Minibinder substitutions against a Mesorhizobium DUF1440 protein

The target is a DUF1440 domain-containing protein from Mesorhizobium.

Target sequence: MSGRPFDRALLGILAGVAATMAMTATMRRLHAILPDDERYPLPPRELVDNSVVAADEDGLRSKTLLAHFGFGGFTGALFALLPAIRGDGVVYGLGVWALSYFGWIPAARILAPAHRHAFRRNSLMIAAHIVWGLTLSKSLKEMESAADEAFASSGKRPMRPKEKAERRRG

Starting binder sequence: DDDYYFRFEFRRYPGGGVNVIYRPNDNPDPDEDEPEFFVLIVTFHLEDGERVITVTIIFGDLIVVITIIFDGDDVTIDIEFYDNDQ

Here is the predicted structure of the unmutated complex.
Amino acid sequence: MSGRPFDRALLGILAGVAATMAMTATMRRLHAILPDDERYPLPPRELVDNSVVAADEDGLRSKTLLAHFGFGGFTGALFALLPAIRGDGVVYGLGVWALSYFGWIPAARILAPAHRHAFRRNSLMIAAHIVWGLTLSKSLKEMESAADEAFASSGKRPMRPKEKAERRRG
Amino acid sequence: DDDYYFRFEFRRYPGGGVNVIYRPNDNPDPDEDEPEFFVLIVTFHLEDGERVITVTIIFGDLIVVITIIFDGDDVTIDIEFYDNDQ
């Protein structure tokens, strides 16, 4: 599964979605412990609120989720396609945070740059992106391992009970 | 920490198939701002020498099943949508 860019990108997208699930769970847990005056919606929802003119609450939540997971999948595919950085999931996650919240988000004038955000909220988002990067790297490795095992080369069949017993003795 | 935020499972089948399952921790959801259950299941297996990846996404009332079949140089992708029961 490791030879073609399409195969790598596919696994990267799936790993990115899984990583985004973990990041979302982290963000929600840390958000609940913020002080009341800092407990307003987190940056992904703030981005949608500031970018979408008219939507009811359900529409804003749906668009936030789609943008959040779509971005996660896209950046996961890039991670899988760029072999020079695949060993550094944490660095990649922090890089994505920095490029987003100091780069394109303020350039599009959707939110202020990150250095103007509350310290606890920045810490929350940094921690969430560390979780994202760790989960991305781990999930990609797990999926690549699973594919290699399931698609094992013609030189090795799935273990039969007899072969399994032999290995236990070895 | 890991037990509170996110859980994933890794299961191997006899005959070489492998499932990788990702789901949020279904512990406390004190606010109703979160979507309902989100589950990602990725299955890798061989079918008569063809490599097959099945992606199942369960999101609230929607189930998406994506089947990707590699037949030599050809790739076939089938996407099906189902209503989640209840």

All structures and effects on binding described here are computed predictions, not measurements.

Mutant 1. In the Glu32Asp variant, the predicted interaction with the target is preserved. This binder loop position has no steady contact as glutamate, whereas aspartate forms a salt bridge with target Arg28. The binder also shifts, losing the contacts of its Tyr5 with target Ala25 and its Arg12 with target Glu149, which may offset the new ion pair. The starting design remains the incumbent, the best design so far.

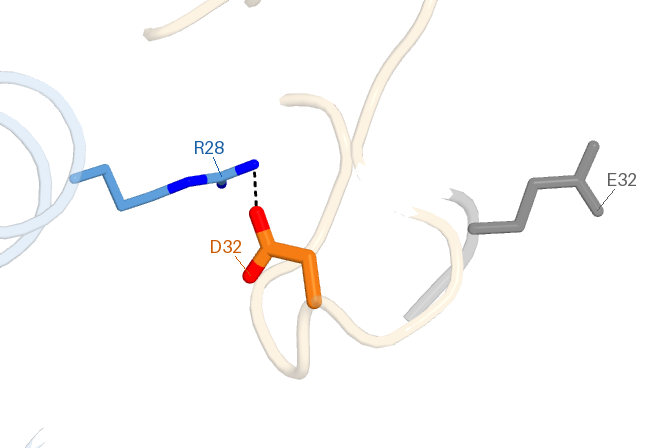
Glu32Asp beside target Arg28, with the old binder laid onto the new pose, the old side chain in gray, the new one in orange and target residues in blue. In every panel, a dashed line is a polar contact in that particular model; a bond that most other predictions lack is treated as absent in the text.

Mutant 2. Versus the incumbent, the Phe8Gln variant is predicted to be the stronger binder. The phenylalanine, on the binder's first strand, only grazes target Lys138. Glutamine hydrogen-bonds to target Ser139, and binder Phe10 gains contact with target Glu142. An amide probably suits this polar stretch of helix better than a little-used aromatic ring. This mutant becomes the incumbent.

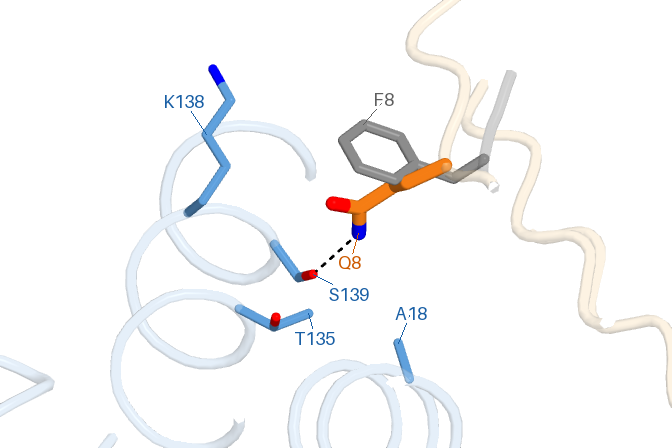
Phe8Gln with target Ala18, Thr135, Lys138 and Ser139.

Mutant 3. Phe6Ile with Phe44Pro is expected to weaken binding. On the first strand, binder Phe6 covers target Met21, Ala22 and Thr135, while isoleucine reaches only Ala22 and Ala25. On the third, binder Phe44 lies against target Leu11, Met143, Ala146, Ala147 and Phe151, and proline loses Leu11 and Met143. Proline also lacks the backbone NH used in strand pairing. Either substitution could be responsible, and neither is kept.

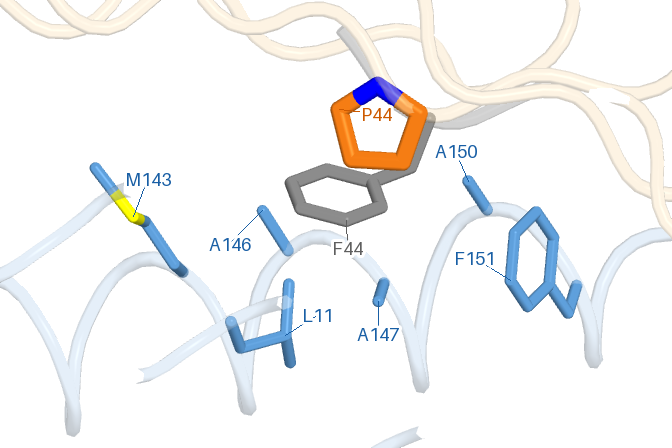
Phe44Pro with target Leu11, Met143, Ala146, Ala147, Ala150 and Phe151.

Mutant 4. Under Glu32Asp, now on the Gln8 background, the modelled interface becomes neither stronger nor weaker. The glutamate again has no steady partner, and this time the aspartate merely brushes target Arg28. The earlier salt bridge therefore looks undependable. The incumbent stays.

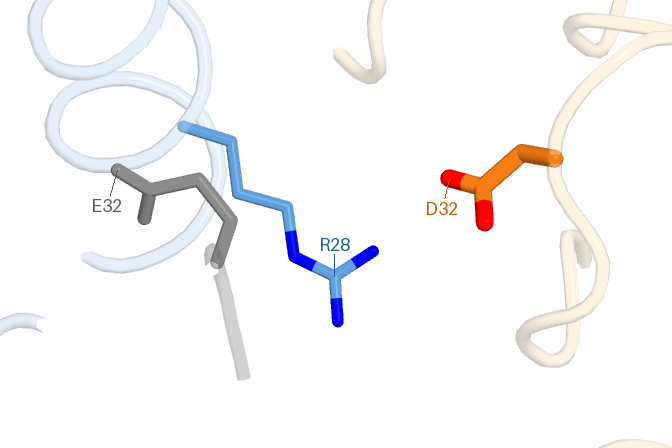
Glu32Asp near target Arg28, with the old binder laid onto the new pose.

Mutant 5. Ile68Phe leaves the design an equally good binder in the prediction. On the fifth strand, isoleucine meets target Leu10, and the larger ring adds target Phe6. The backbone of binder Gly72 gains a hydrogen bond to target Arg4, but binder Phe70 loses target Met1. Extra bulk seems tolerated without being useful, and Ile68 is retained.

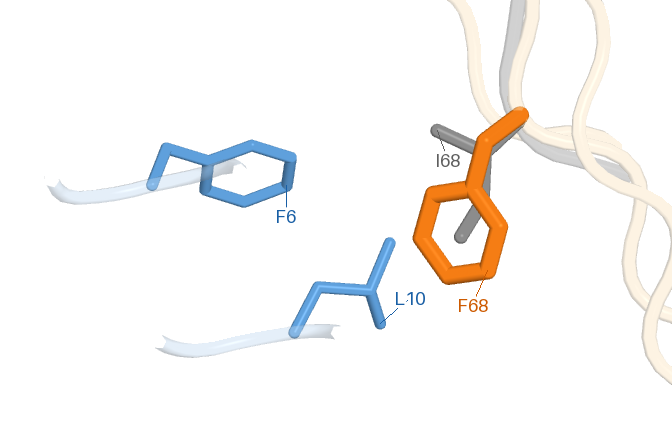
Ile68Phe with target Phe6 and Leu10.

Mutant 6. In the Phe38Tyr and Phe44Ser variant, the predicted interaction is greatly weakened. The mutant cannot be placed on the target with confidence, so its contacts are unknown. In the incumbent, both third-strand rings meet nonpolar target surface: Phe38 at Val17, Met21 and Phe69, and Phe44 at the patch running from Leu11 to Phe151. Each substitution brings a hydroxyl to such a surface, and serine also removes a whole ring, which plausibly explains the loss. Their shares cannot be separated, and both are discarded.

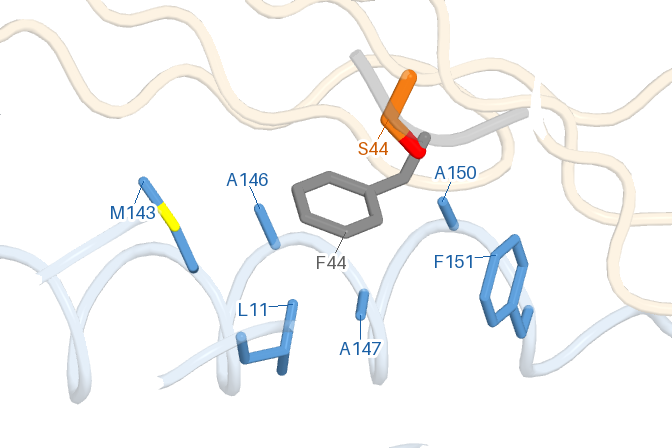
Phe44Ser laid onto the earlier design's pose, with target Leu11, Met143, Ala146, Ala147 and Phe151.

Mutant 7. Versus the incumbent, the Pro24Gly and Phe59Tyr variant is probably the stronger binder, as modelled. On the second strand, Pro24 has no steady contact, and glycine only skims target Met21. On the fourth, Tyr59 rests against target Leu65 as the phenylalanine did. The pose shifts: binder Gln8 moves its hydrogen bond from target Ser139 to Glu142, binder Val18 trades target Met143 for Ala146 and Glu149, and binder Val20 loses target Ala18. The gain may come from this reseating, but neither substitution can be credited alone. Both are carried forward.

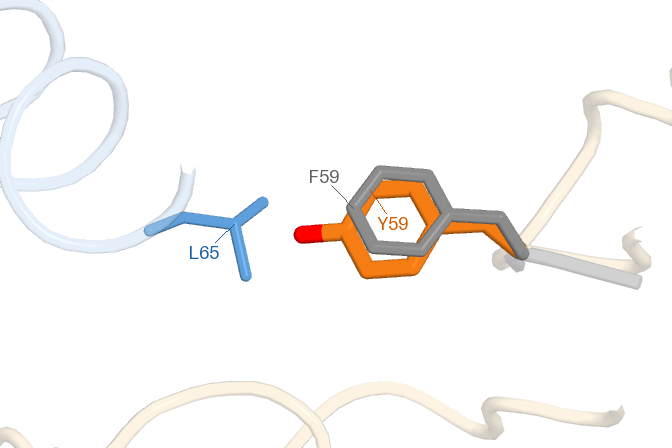
Phe59Tyr with target Leu65.

Mutant 8. Pro28Glu is expected to leave binding as is. The binder's loop proline touches target Thr24, Met27, Pro44, Thr64 and His68. Glutamate keeps Met27 and Pro44 and adds Leu42, but forms no salt bridge. The site apparently accepts a different set of contacts at little cost. The incumbent is unchanged.

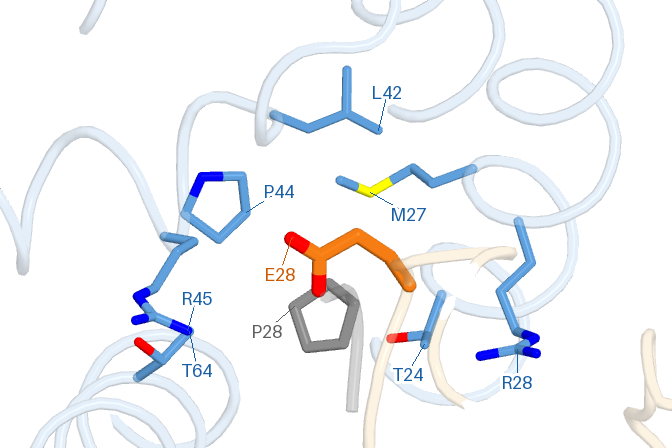
Pro28Glu with target residues including Thr24, Met27, Leu42, Pro44 and Thr64.

Mutant 9. Under Tyr5Phe, Gly24Gln and Ile68Thr together, the predicted interface becomes weaker. Binder Phe5 settles more fully against target Ala25 and Arg29, and Gln24 reaches target Ala25. However, the smaller, more polar Thr68 loses target Leu10. Binder Tyr4 and Asn27 also let go of target Arg28, and binder Pro28 of target Thr24. These losses seem to outweigh the gains, though no single substitution can be blamed. None is kept.

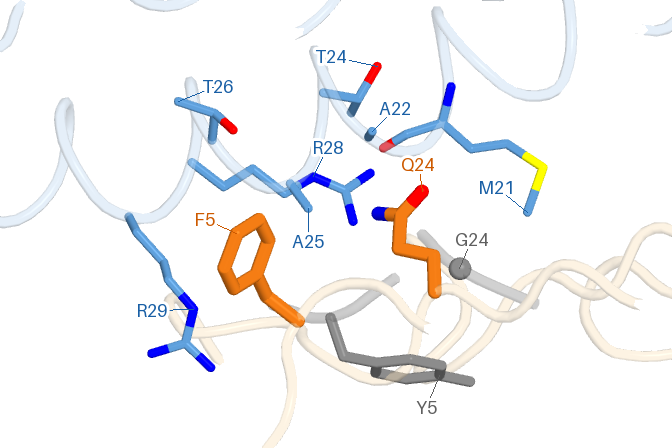
Tyr5Phe and Gly24Gln with target residues including Met21, Ala25, Arg28 and Arg29.

Mutant 10. Phe10Thr leaves the design a stronger predicted binder. The first-strand phenylalanine lies against target Glu142 and Ala146, whereas threonine hydrogen-bonds to Glu142. Binder Gln8 gives up its own bond to that glutamate, and binder Val20 gains contact with it. A hydroxyl is probably a better neighbour for the carboxylate than a hydrophobic ring, and threonine also suits strands. This mutant is the new incumbent.

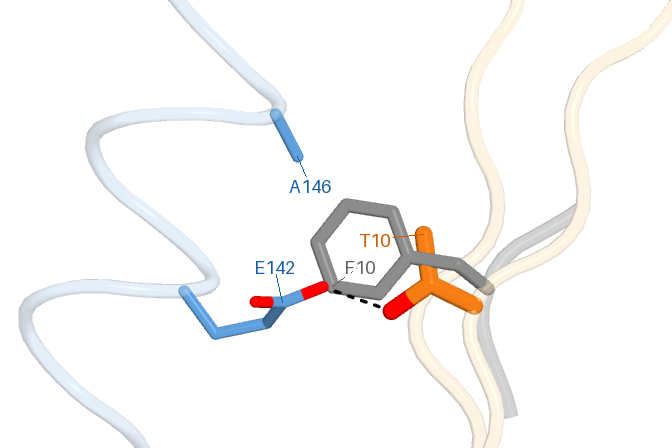
Phe10Thr with target Glu142 and Ala146.

Mutant 11. In the Arg23Glu variant, the modelled interaction is preserved. Either side chain at this second-strand position makes only glancing contact with target Met21, which may be why reversing the charge matters so little. Binder Leu40 loses target Ala18 without evident cost. Arg23 is retained.

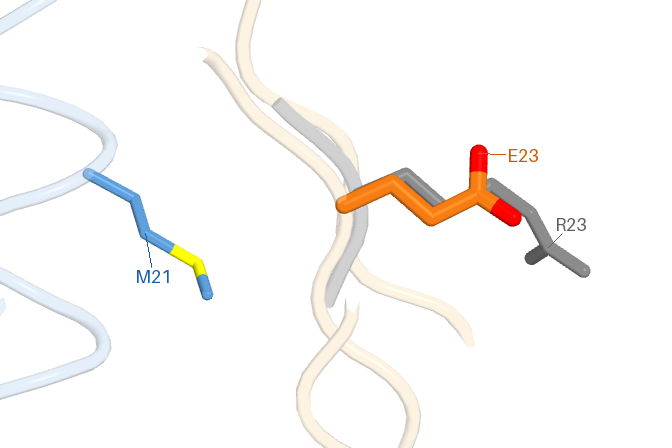
Arg23Glu near target Met21.

Mutant 12. Versus the incumbent, the variant combining Asp26Gly, Glu32Asp and Asp33Pro is predicted to be the stronger binder. All three sit in one binder loop. Asp26 lies loosely by target Thr24, Leu65, His68 and Phe69, so glycine removes a charge from largely nonpolar surroundings. Asp32 now forms a salt bridge with target Arg61, while position 33 has no steady contact before or after. Binder Pro30 gains target Leu42, and binder Phe6 gains target Ala18. Glu32Asp alone made no difference earlier, so the benefit may depend on reshaping the loop as a whole. All three are carried forward.

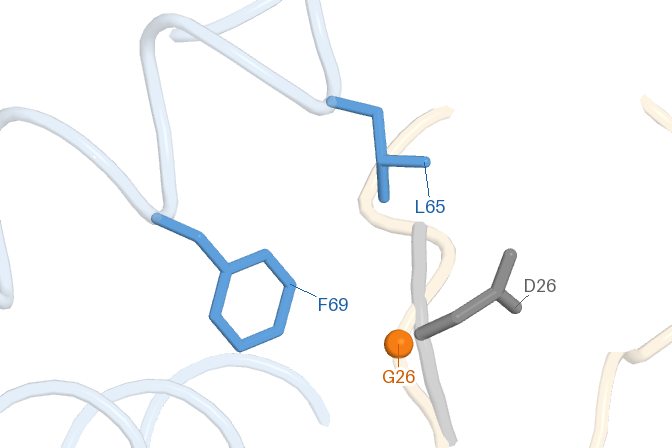
Asp26Gly with target Leu65 and Phe69.

Mutant 13. Asn27His is expected to leave binding unchanged. Both residues hydrogen-bond to target Arg28 through the binder's loop backbone. Histidine adds a hydrogen bond to the backbone of target Arg61 and nestles against Arg61, Thr64 and Leu65. The contacts do not explain why this brings no gain. The incumbent stays.

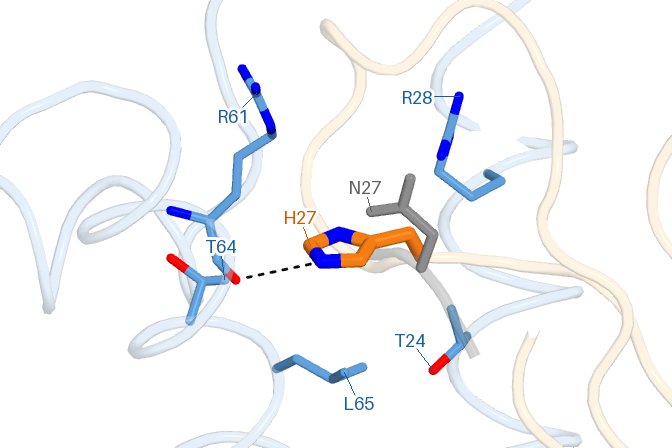
Asn27His with target Thr24, Arg28, Arg61, Thr64 and Leu65.

Mutant 14. Under Pro30Ala, Phe38Met and Arg51Asn, the computed interface becomes neither stronger nor weaker. In the binder loop, Ala30 keeps target His31 but loses Leu42. Met38, still hydrophobic, keeps target Met21 and Phe69 but loses Val17. On the fourth strand, Asn51 stays against target Phe151 and adds a hydrogen bond to target Ser154. Small losses and gains may cancel, and the set is not adopted.

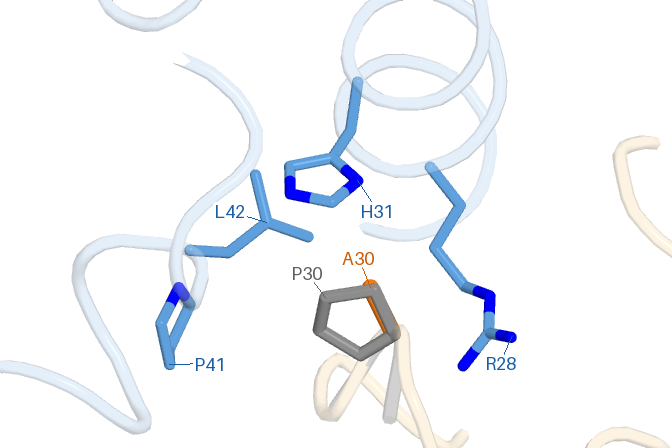
Pro30Ala with target Arg28, His31, Pro41 and Leu42.

Mutant 15. Phe38Ala leaves the design an equally good binder by prediction. Alanine gives up target Val17 and Phe69 and retains only a slight touch on Met21, so the contacts would have suggested a loss. The ring appears dispensable in this background. That points toward Phe44Ser in mutant 6, although a tyrosine at 38 could be harmful in its own way. The incumbent keeps Phe38.

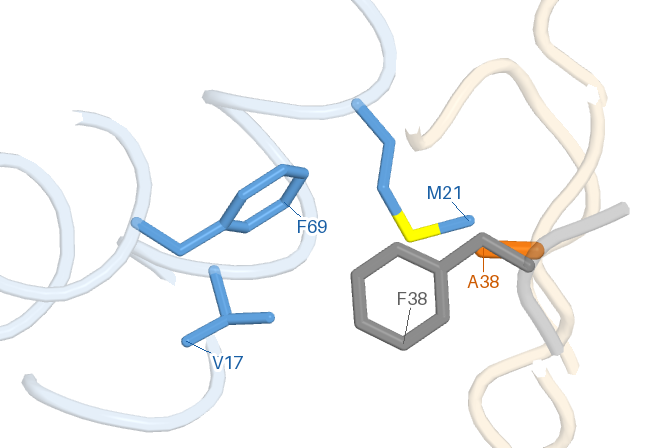
Phe38Ala with target Val17, Met21 and Phe69.

Mutant 16. In the Pro28Ala and Ile53Arg variant, the predicted interaction is weakened. Binder Ala28 keeps target His68 but loses Pro44. On the fourth strand, Arg53 touches target Phe151 as isoleucine did and adds a salt bridge with target Asp7, while binder Leu40 loses target Ala18. A charge beside the hydrophobic patch may cost more than the ion pair returns, or the smaller residue at 28 may loosen the loop. Neither substitution is kept.

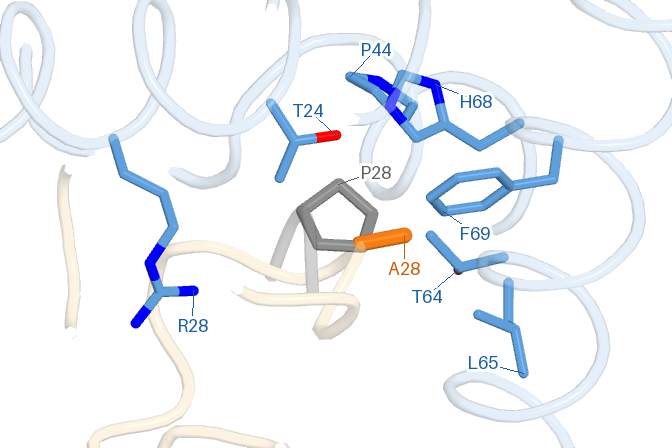
Pro28Ala with target residues including Thr24, Pro44, Thr64 and His68.

Mutant 17. Versus the incumbent, the Gln8Asn variant is probably an equally good binder, as modelled. Binder Gln8 by now only brushes target Glu142, whereas asparagine hydrogen-bonds to it. Binder Tyr22 also switches its hydrogen bond from target Ser139 to Glu142, while binder Thr10 and Val20 lose their hold on that glutamate. The partners seem to be exchanged with no net benefit, and Gln8 stays.

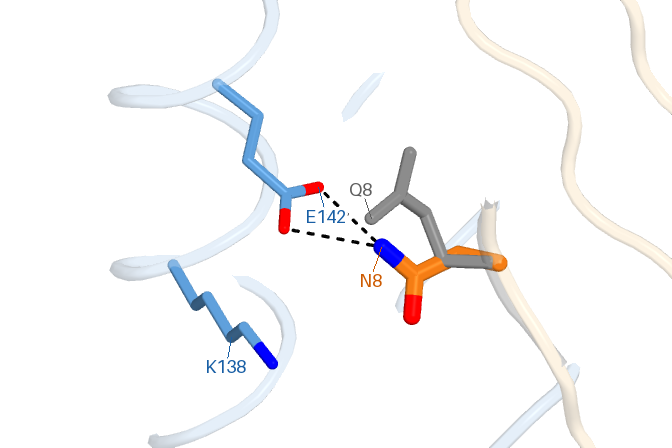
Gln8Asn with target Lys138 and Glu142.

The best design overall is mutant 12, which carries Phe8Gln, Phe10Thr, Pro24Gly, Asp26Gly, Glu32Asp, Asp33Pro and Phe59Tyr. It is predicted to bind far better than the starting design, with a confidently modelled interface.

Final binder sequence: DDDYYFRQETRRYPGGGVNVIYRGNGNPDPDDPEPEFFVLIVTFHLEDGERVITVTIIYGDLIVVITIIFDGDDVTIDIEFYDNDQ

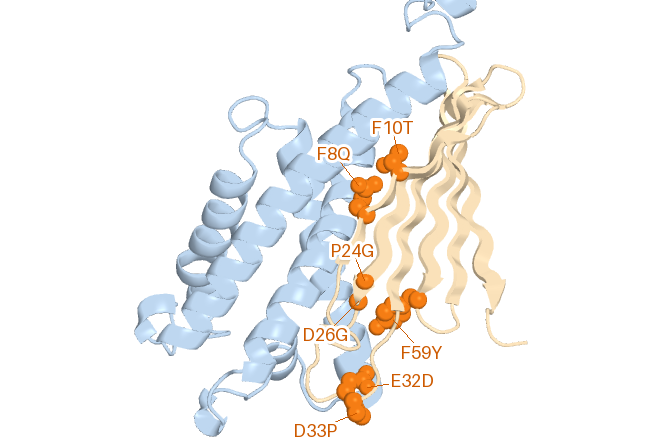
The whole final complex, with the target in pale blue, the binder in pale orange and the side chains that differ from the start as orange spheres.

The predictions favor a binder whose strands lay hydrophobic side chains across the target's helices. Binder Phe44 covers the patch around target Leu11, Met143 and Phe151, with binder Leu46 and Ile53 also meeting Phe151. Binder Phe6 and Tyr22 cover target Ala18 and Met21, binder Val42 and Val55 meet target Leu14, and binder Ile68 meets target Leu10. Binder position 68 also accepts phenylalanine, and position 38 tolerates a residue as small as alanine.

Near target Ser139 and Glu142, the predictions favor neutral polar side chains over phenylalanine: an amide at binder position 8 and threonine at 10. These are the two gains traceable to single substitutions. The favored loop has Gly26 and Pro33, with Asp29 and Asp32 facing target Arg61 and Asp29 also pairing with target Arg45. Gly24 with Tyr59 is likewise favored, though tested only as a pair.

The predictions argue against smaller or more polar residues at binder positions 6, 44 and 68, and against arginine at 53, although each was tried only alongside other substitutions. They also caution against trusting an added salt bridge or hydrogen bond, since several appear with no gain in predicted binding.